# Building a binder for FlgN, one edit at a time

The target is the flagellar export chaperone FlgN from Oceanospirillaceae.

Target sequence: MSAILSDDHRQQLDTLIHQGIERLVQLQALLEAELEALQSRALDPLQHNNRAKQECLLAIDRNIRERNTLLEQAGIRSDRASVTRCIEQQPEPARLGLGESWRSLESELDKVKQLNQRNEQVLLRNKQSADQLLALLQGHAQGNTLYDQKGDKGRYEGQRSLGKA

Starting binder sequence: DIEKIIKRLEKYEDDFPPEAREKLEELKKVDPNDPEAYVLLFELLRELEEESKNERIRRILKILTVEVANEFFDYLMEHNGVDDVVDVSSD

The two are predicted to dock like this:
């Protein structure tokens, strides 16, 4: 099967690769901010940053799916080796341009992988949150509920003092 | 591993607010290899954190949410062909 892309498909592929690069660069900044928040124990900034990280990861997922759909429409398997072969078969200047874009994407991905692994190690040094959550839930179930029902105001005994003169 | 996190949360389902229980039931029906599983898990953790009146539990949920996001990153690398899905049948 020929791997020569139409001009339209080549343009769309290059656009999707650059969008992926932008999202990976964004994710790098979020991972750096995440580390800083973890080290300073700044939980509100950590939460805010993680919301942005979640949205960025979903955008990366969408970008990958769109690229794979484009490749499948062009008859190209979406695995890394097939994409590399496809790019190497394109006529110049597309071969050079797509090749540079793809290598840049791979480079930014490597950076993100290293940063993500680093942040995982910071979390592991202080025991996993899942183990801490389990311990808290077990202690909470023994004497307290995790969540209150709203509207229990009338059953507060009026927050009265039992102190007597 | 998202499946282990789901199993641990199931132990405390009876203590969840009703909306969180519904999200957990939805999550159990979704393919763990579908990114929707991560979206639902993030929504569940957010609901649990927002409804909790215990500051210590809220702090732990924030950390768990970071760990889940790290798991989502690993999922994307493994299931979307960007990383190391080595094609051993490249005929």
């Amino acid at each position: 099967m020929s791997a020569i892309l139409s001009d339209d498909h080549r343009q769309q592929l290059d656009t999707l690769i650059h969008q992926g690069i932008e999202r990976l660069v964004q994710l790098q900044a979020l991972l750096e901010a995440e580390l800083e928040a973890l080290q300073s124990r700044a939980l509100d900034p950590l939460q805010h940053n993680n919301r942005a990280k979640q949205e960025c990861l979903l955008a990366i997922d969408r970008n990958i799916r769109e690229r794979n759909t484009l490749l499948e429409q062009a008859g190209i398997r979406s695995d890394r080796a097939s994409v590399t072969r496809c790019i190497e078969q394109q006529p110049e200047p597309a071969r050079l341009g797509l090749g540079e874009s793809w290598r840049s994407l791979e480079s930014e991905l490597d950076k993100v992988k290293q940063l993500n692994q680093r942040n995982e190690q910071v979390l592991l040094r202080n025991k996993q949150s899942a183990d801490q959550l389990l311990a808290l839930l077990q202690g909470h179930a023994q004497g307290n509920t995790l969540y209150d029902q709203k509207g229990d105001k009338g059953r507060y005994e009026g927050q009265r003092s039992l102190g007597k003169a | 591993d998202i499946e282990k996190i789901i199993k641990r949360l199931e132990k405390y389902e009876d203590d969840f607010p009703p909306e969180a229980r519904e999200k957990l039931e939805e999550l159990k029906k979704v393919d763990p290899n579908d990114p929707e599983a991560y979206v639902l898990l993030f929504e569940l953790l957010r609901e649990l954190e927002e409804e909790s009146k215990n500051e210590r539990i809220r702090r732990i949920l924030k950390i768990l949410t970071v760990e889940v996001a790290n798991e989502f990153f690993d999922y994307l690398m493994e299931h979307n062909g960007v990383d190391d899905v080595v094609d051993v049948s490249s005929d």

The structures and effects described here were computed by a structure prediction model, not measured, and real binding may turn out differently.

## Step 1: F42Y and V66P

According to the prediction, F42Y and V66P together made the binder far worse at holding the target than the baseline, which here was the starting design. F42, in the binder's helix 3, rested on the target's Q54, and Y42 still did. V66, in the middle of helix 4, had touched the target's E34, L46 and L123; P66 kept only the two leucines. The binder also shifted, and its V39, R59 and I60 each lost a contact. Proline tends to disrupt a helix, so V66P is the likelier culprit, though the pair was not separated. The baseline stayed as it was.

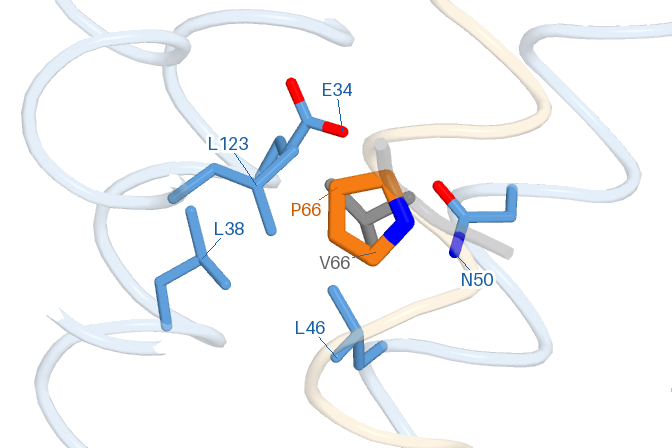
Close-up of V66P, with the old side chain in gray, the new one in orange and the target's E34, L38, L46, N50 and L123 in blue. Dashes in these pictures mark polar contacts in a single prediction; only those that persist from model to model count as bonds in the text.

## Step 2: L76Y

Note: L76Y was expected to weaken the complex with the target severely. L76 lies toward the end of the binder's helix 4, where it packed against the target's L57 and D61. Y76 kept the contact with D61 but lost L57, and the binder shifted in its site. Tyrosine is bulkier than leucine and carries a polar hydroxyl, so it probably suited this partly greasy spot less well. The edit was dropped.

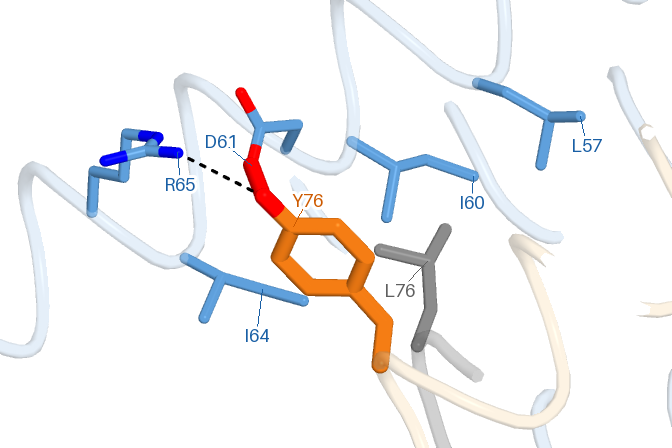
Close-up of L76Y beside the target's L57, I60, D61, I64 and R65.

## Step 3: V66N

If V66N were engineered into this binder, the target would be predicted to find it a much looser partner. This time position 66 changed alone. V66 had packed on the target's E34, L46 and L123. N66 gained hydrogen bonds to the target's E34 and N50, but of the old packing only L123 remained. Elsewhere the binder's I60 and V82 picked up contacts while V39 lost its touch on L58. The inference is that a polar side chain poorly replaces a greasy one beside these leucines, even when it finds hydrogen bonds. The baseline was kept.

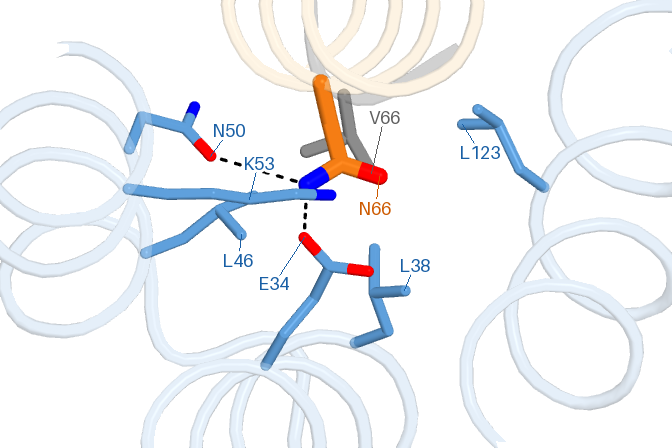
Close-up of V66N, with the target's E34, L38, L46, N50, K53 and L123.

## Step 4: A69Q

Once A69Q was in the sequence, affinity was predicted to be higher. A69, in the binder's helix 4, had touched only the target's K53. Q69 kept that contact, added L57, and made a hydrogen bond to the backbone of the target's N50. Further away, the binder's Y12 gained contacts with A135, while V39 lost L58. Glutamine is much longer than alanine, so its extra reach may explain the gain. A69Q was carried forward, and the design containing it became the new baseline.

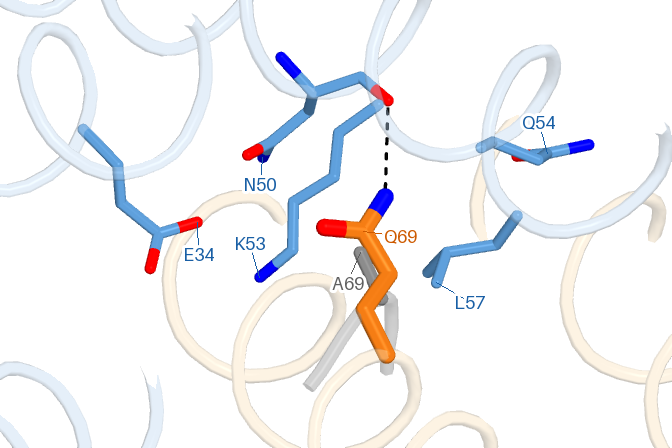
Close-up of A69Q, with the target's E34, N50, K53, Q54 and L57.

## Step 5: V39L and I60M

According to the prediction, V39L and I60M together made the binder no better or worse at holding the target. In helix 3, V39 had only grazed the target's L58, and L39 packed on it more firmly. In helix 4, I60 had rested on the target's A130, L133 and L134, while M60 kept only L133. All four side chains are hydrophobic, so the character of both spots was preserved, which may be why little changed. Neither edit was adopted.

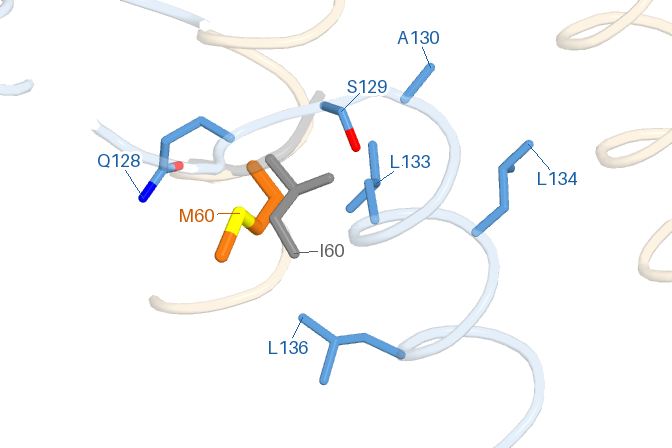
Close-up of I60M, with the target's Q128, S129, A130, L133, L134 and L136.

## Step 6: I60L and V66P

Note: I60L and V66P together were expected to weaken the complex with the target greatly. The binder settled into a different pose. There, L60 had no steady contact with the target, where I60 had touched A130, L133 and L134. P66 now lay against the target's L133 and L134 instead of E34 and L123. As in step 1, a proline within helix 4 is the likelier cause, but again it had a companion. The baseline was unchanged.

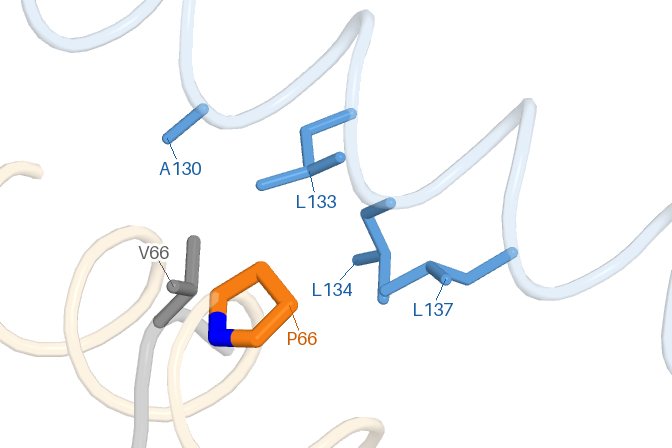
Close-up of V66P, with the old binder laid onto the new pose and the target's A130, L133, L134 and L137 shown.

## Step 7: Q69I

If Q69I were engineered into this binder, the target would be predicted to find it a nearly unchanged partner. The edit revisited the position altered in step 4. Q69 had bonded to the backbone of the target's N50 and packed on K53 and L57. I69 lost all of that and only brushed the target's L43, in a different pose. The contacts do not explain why so little was lost, and the result warns against crediting step 4 to the hydrogen bond alone. Q69 stayed.

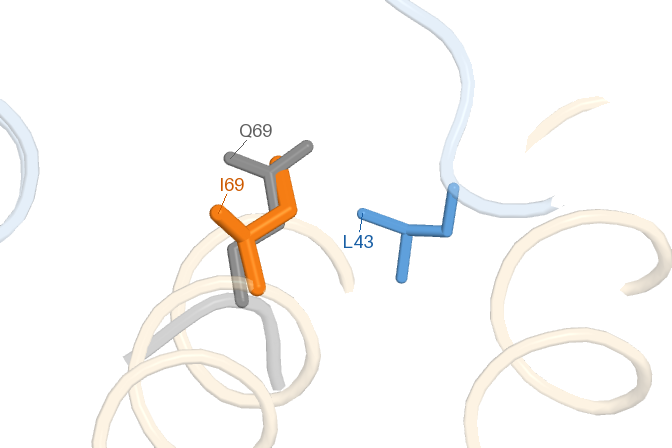
Close-up of Q69I, with the old binder laid onto the new pose and the target's L43 shown.

## Step 8: G81P

Once G81P was in the sequence, affinity was predicted to be about the same. G81 sits in the loop between the binder's helices 4 and 5, joined to the target's R80 by a backbone-to-backbone hydrogen bond. P81 kept that bond and added packing on the target's N68, S78 and D79. The binder shifted slightly in its site, and why the added contacts brought no predicted gain is unclear. The edit was not kept.

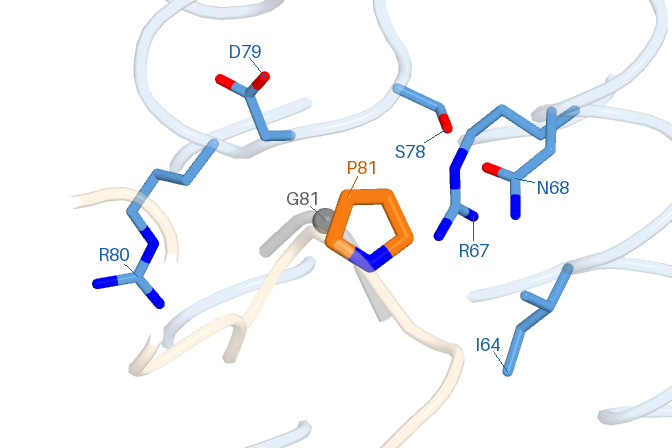
Close-up of G81P, with the target's I64, R67, N68, S78, D79 and R80.

## Step 9: F42H and D74K

According to the prediction, F42H and D74K together made the binder better at holding the target. In helix 3, H42 rested on the target's Q54 just as F42 had. In helix 4, D74 had sat close to the target's E120, two negative charges side by side; K74 formed a salt bridge with it instead. The binder also shifted, and its I5 gained contacts with the target's A130 and L134. Replacing a repulsion with an attraction is a plausible reason, but F42H was never tested apart from it. Both edits were carried forward into a new baseline.

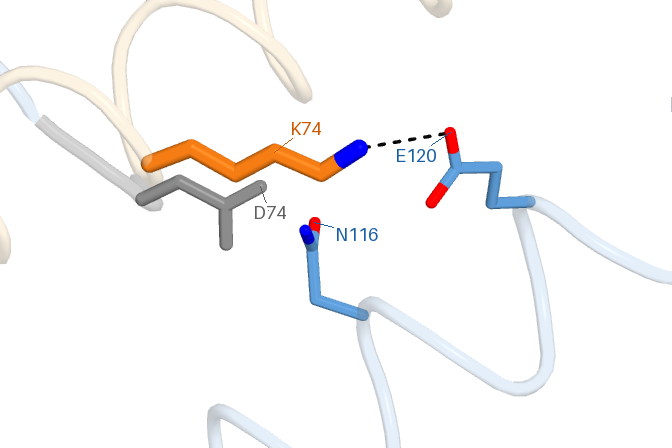
Close-up of D74K, with the target's N116 and E120.

## Step 10: E49F and V85W

Note: E49F and V85W together were expected to weaken the complex with the target. E49, in helix 3, had barely reached the target's Q47, whereas F49 packed on both L43 and Q47. V85, in helix 5, had no steady contact, and W85 only grazed the target's R80. Meanwhile the neighboring E50 lost its salt bridge with the target's R51, and I5 lost A130. Losing that charge pair may have cost more than the new packing returned. The baseline stood.

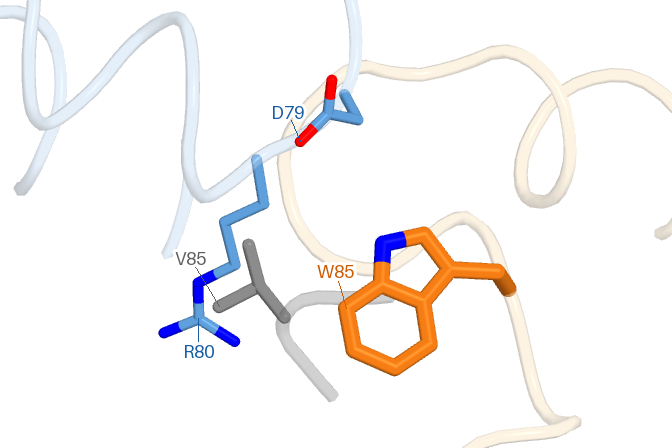
Close-up of V85W, with the old binder laid onto the new pose and the target's D79 and R80 shown.

## Step 11: K62L and D84I

If K62L and D84I were engineered into this binder, the target would be predicted to find it much the same partner. K62, in helix 4, had lain against the target's L43 and Q47, with its backbone hydrogen-bonded to N50. L62 kept all of this and added L46. In helix 5, D84 had touched nothing steadily, while I84 packed on the target's L109. Lysine's long carbon chain can pack much as leucine does, which may be why the swap at 62 mattered little. Neither edit was adopted.

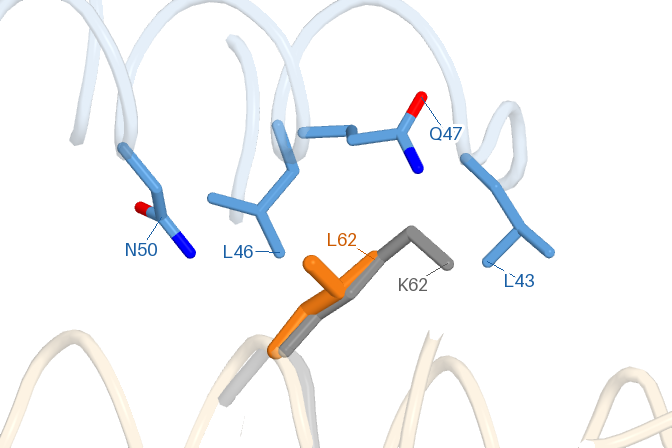
Close-up of K62L, with the target's L43, L46, Q47 and N50.

## Step 12: E51Q and E67L

Once E51Q and E67L were in the sequence, affinity was predicted to be about unchanged. E51, in helix 3, had no steady contact, and Q51 merely grazed the target's G158. In helix 4, E67 and L67 packed on the same three target residues, L123, S129 and A130. With the contacts at 67 preserved, a similar result is unsurprising. The baseline was kept.

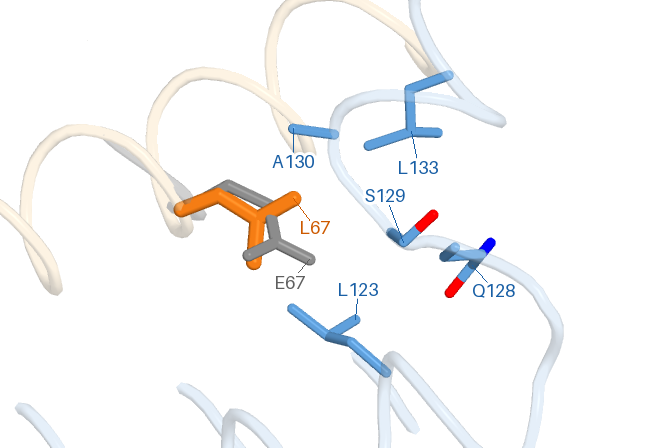
Close-up of E67L, with the target's L123, Q128, S129, A130 and L133.

## Step 13: D84I and V85W

According to the prediction, D84I and V85W together made the binder no better or worse at holding the target. Both positions lie in helix 5, and neither had a steady contact before or after, which fits the flat result. V85W had also been part of the weaker pair in step 10. Its harmlessness here shifts some suspicion toward E49F, without proving it. The edits were set aside.

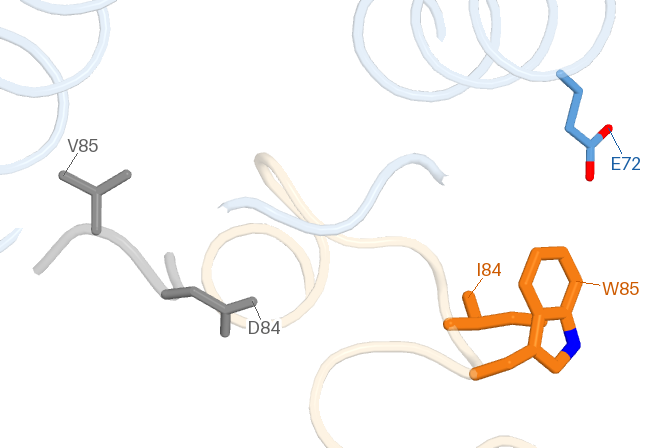
Close-up of D84I and V85W, with the old binder laid onto the new pose and the target's E72 shown.

## Step 14: R8K and Y12F

Note: R8K and Y12F together were expected to leave the complex with the target about unchanged. Both lie in helix 1. R8 had packed on the target's L134 and formed a salt bridge and hydrogen bond with D131; K8 kept only the packing. Y12 had bonded to the target's Q138 and packed on it and A141. F12 gave up the bond, kept the packing and added L137. The extra packing may have offset the lost polar contacts. The baseline remained.

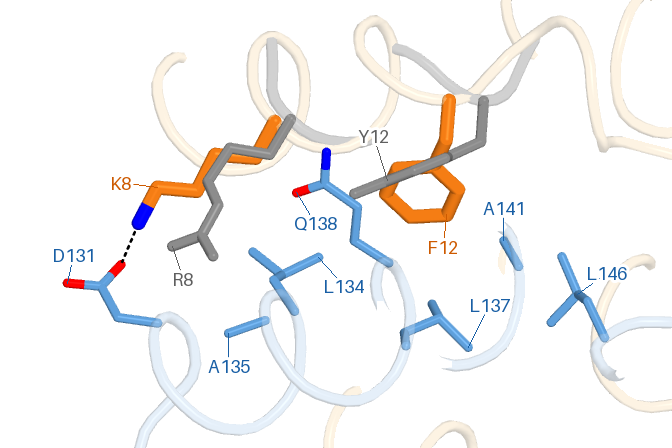
Close-up of R8K and Y12F, with the target's D131, L134, A135, L137, Q138, A141 and L146.

## Step 15: N70H and F72E

If N70H and F72E were engineered into this binder, the target would be predicted to find it a looser partner. Both lie in helix 4. N70 had bonded to the target's K53; H70 bonded to E34 instead and touched more residues around it. F72 had packed on the target's L57 and L58, while E72 kept only L57 and bonded to Q54. The binder shifted, and I5 and R8 lost contacts. Placing a negative charge beside leucines probably hurt, though the two edits were not separated. Neither was kept.

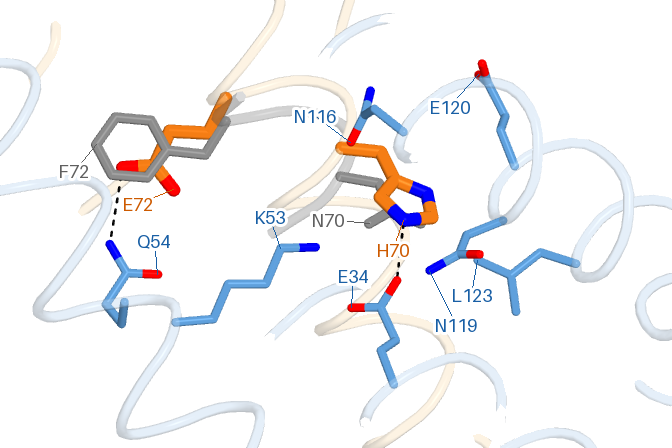
Close-up of N70H and F72E, with the target's E34, K53, Q54, N116, N119, E120 and L123.

## Step 16: E3D

Once E3D was in the sequence, affinity was predicted to be about the same. E3, near the start of helix 1, had no steady contact with the target, and neither did D3. The two side chains carry the same charge and differ only in length, so a small effect makes sense. The binder's R8 did lose its salt bridge with the target's D131, with no clear predicted cost. The baseline was left alone.

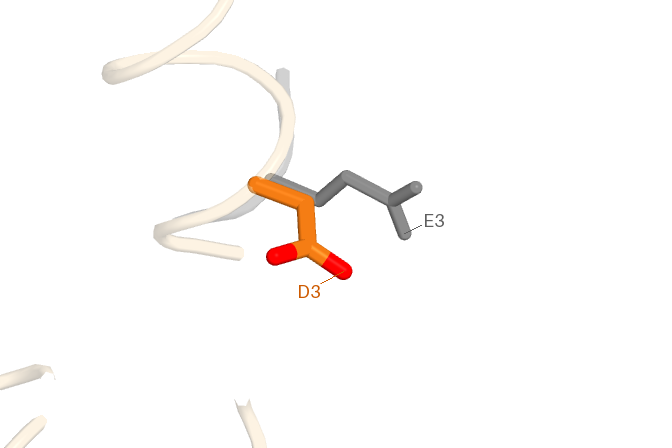
Close-up of E3D, where no target residue is close enough to be drawn.

## The final design

The best design was the baseline set in step 9, which carries A69Q, F42H and D74K. It was predicted to bind far better than the start.

Final binder sequence: DIEKIIKRLEKYEDDFPPEAREKLEELKKVDPNDPEAYVLLHELLRELEEESKNERIRRILKILTVEVQNEFFKYLMEHNGVDDVVDVSSD

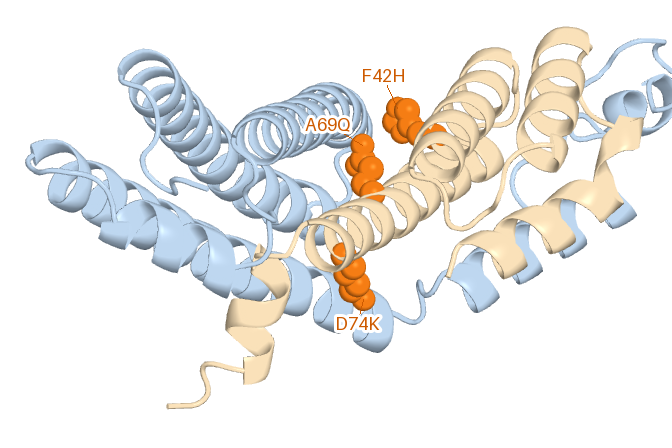
The whole final complex, with the target in pale blue, the binder in pale orange and the side chains that differ from the start as orange spheres.

## What this target wants from a binder

The predictions favor a binder whose helix 4 carries most of the interface with hydrophobic side chains. In the final model, F72, F73 and L76 all meet the target's L57, M77 reaches L109, and I60 and L64 lie against L133. Position 66 wants a greasy residue: asparagine alone was predicted to be very damaging, and proline fared as badly in both pairs that included it. Position 76 favors leucine over tyrosine. Position 72 probably favors an aromatic over a charge, though that test included a second edit.

Around this core, charges should oppose the target's. Lysine at 74 suits the target's E120, D83 pairs with K113, and E50 pairs with R51. Near D131, a positive charge at position 8 fits, but its salt bridge seems dispensable. Position 69 favors a side chain larger than alanine, with glutamine and isoleucine predicted to do about equally well.

Positions 3, 84 and, less certainly, 85 appear tolerant, and offer little to gain. The main things to avoid are a proline within helix 4, polar or charged residues facing the target's leucines, and like charges set against each other.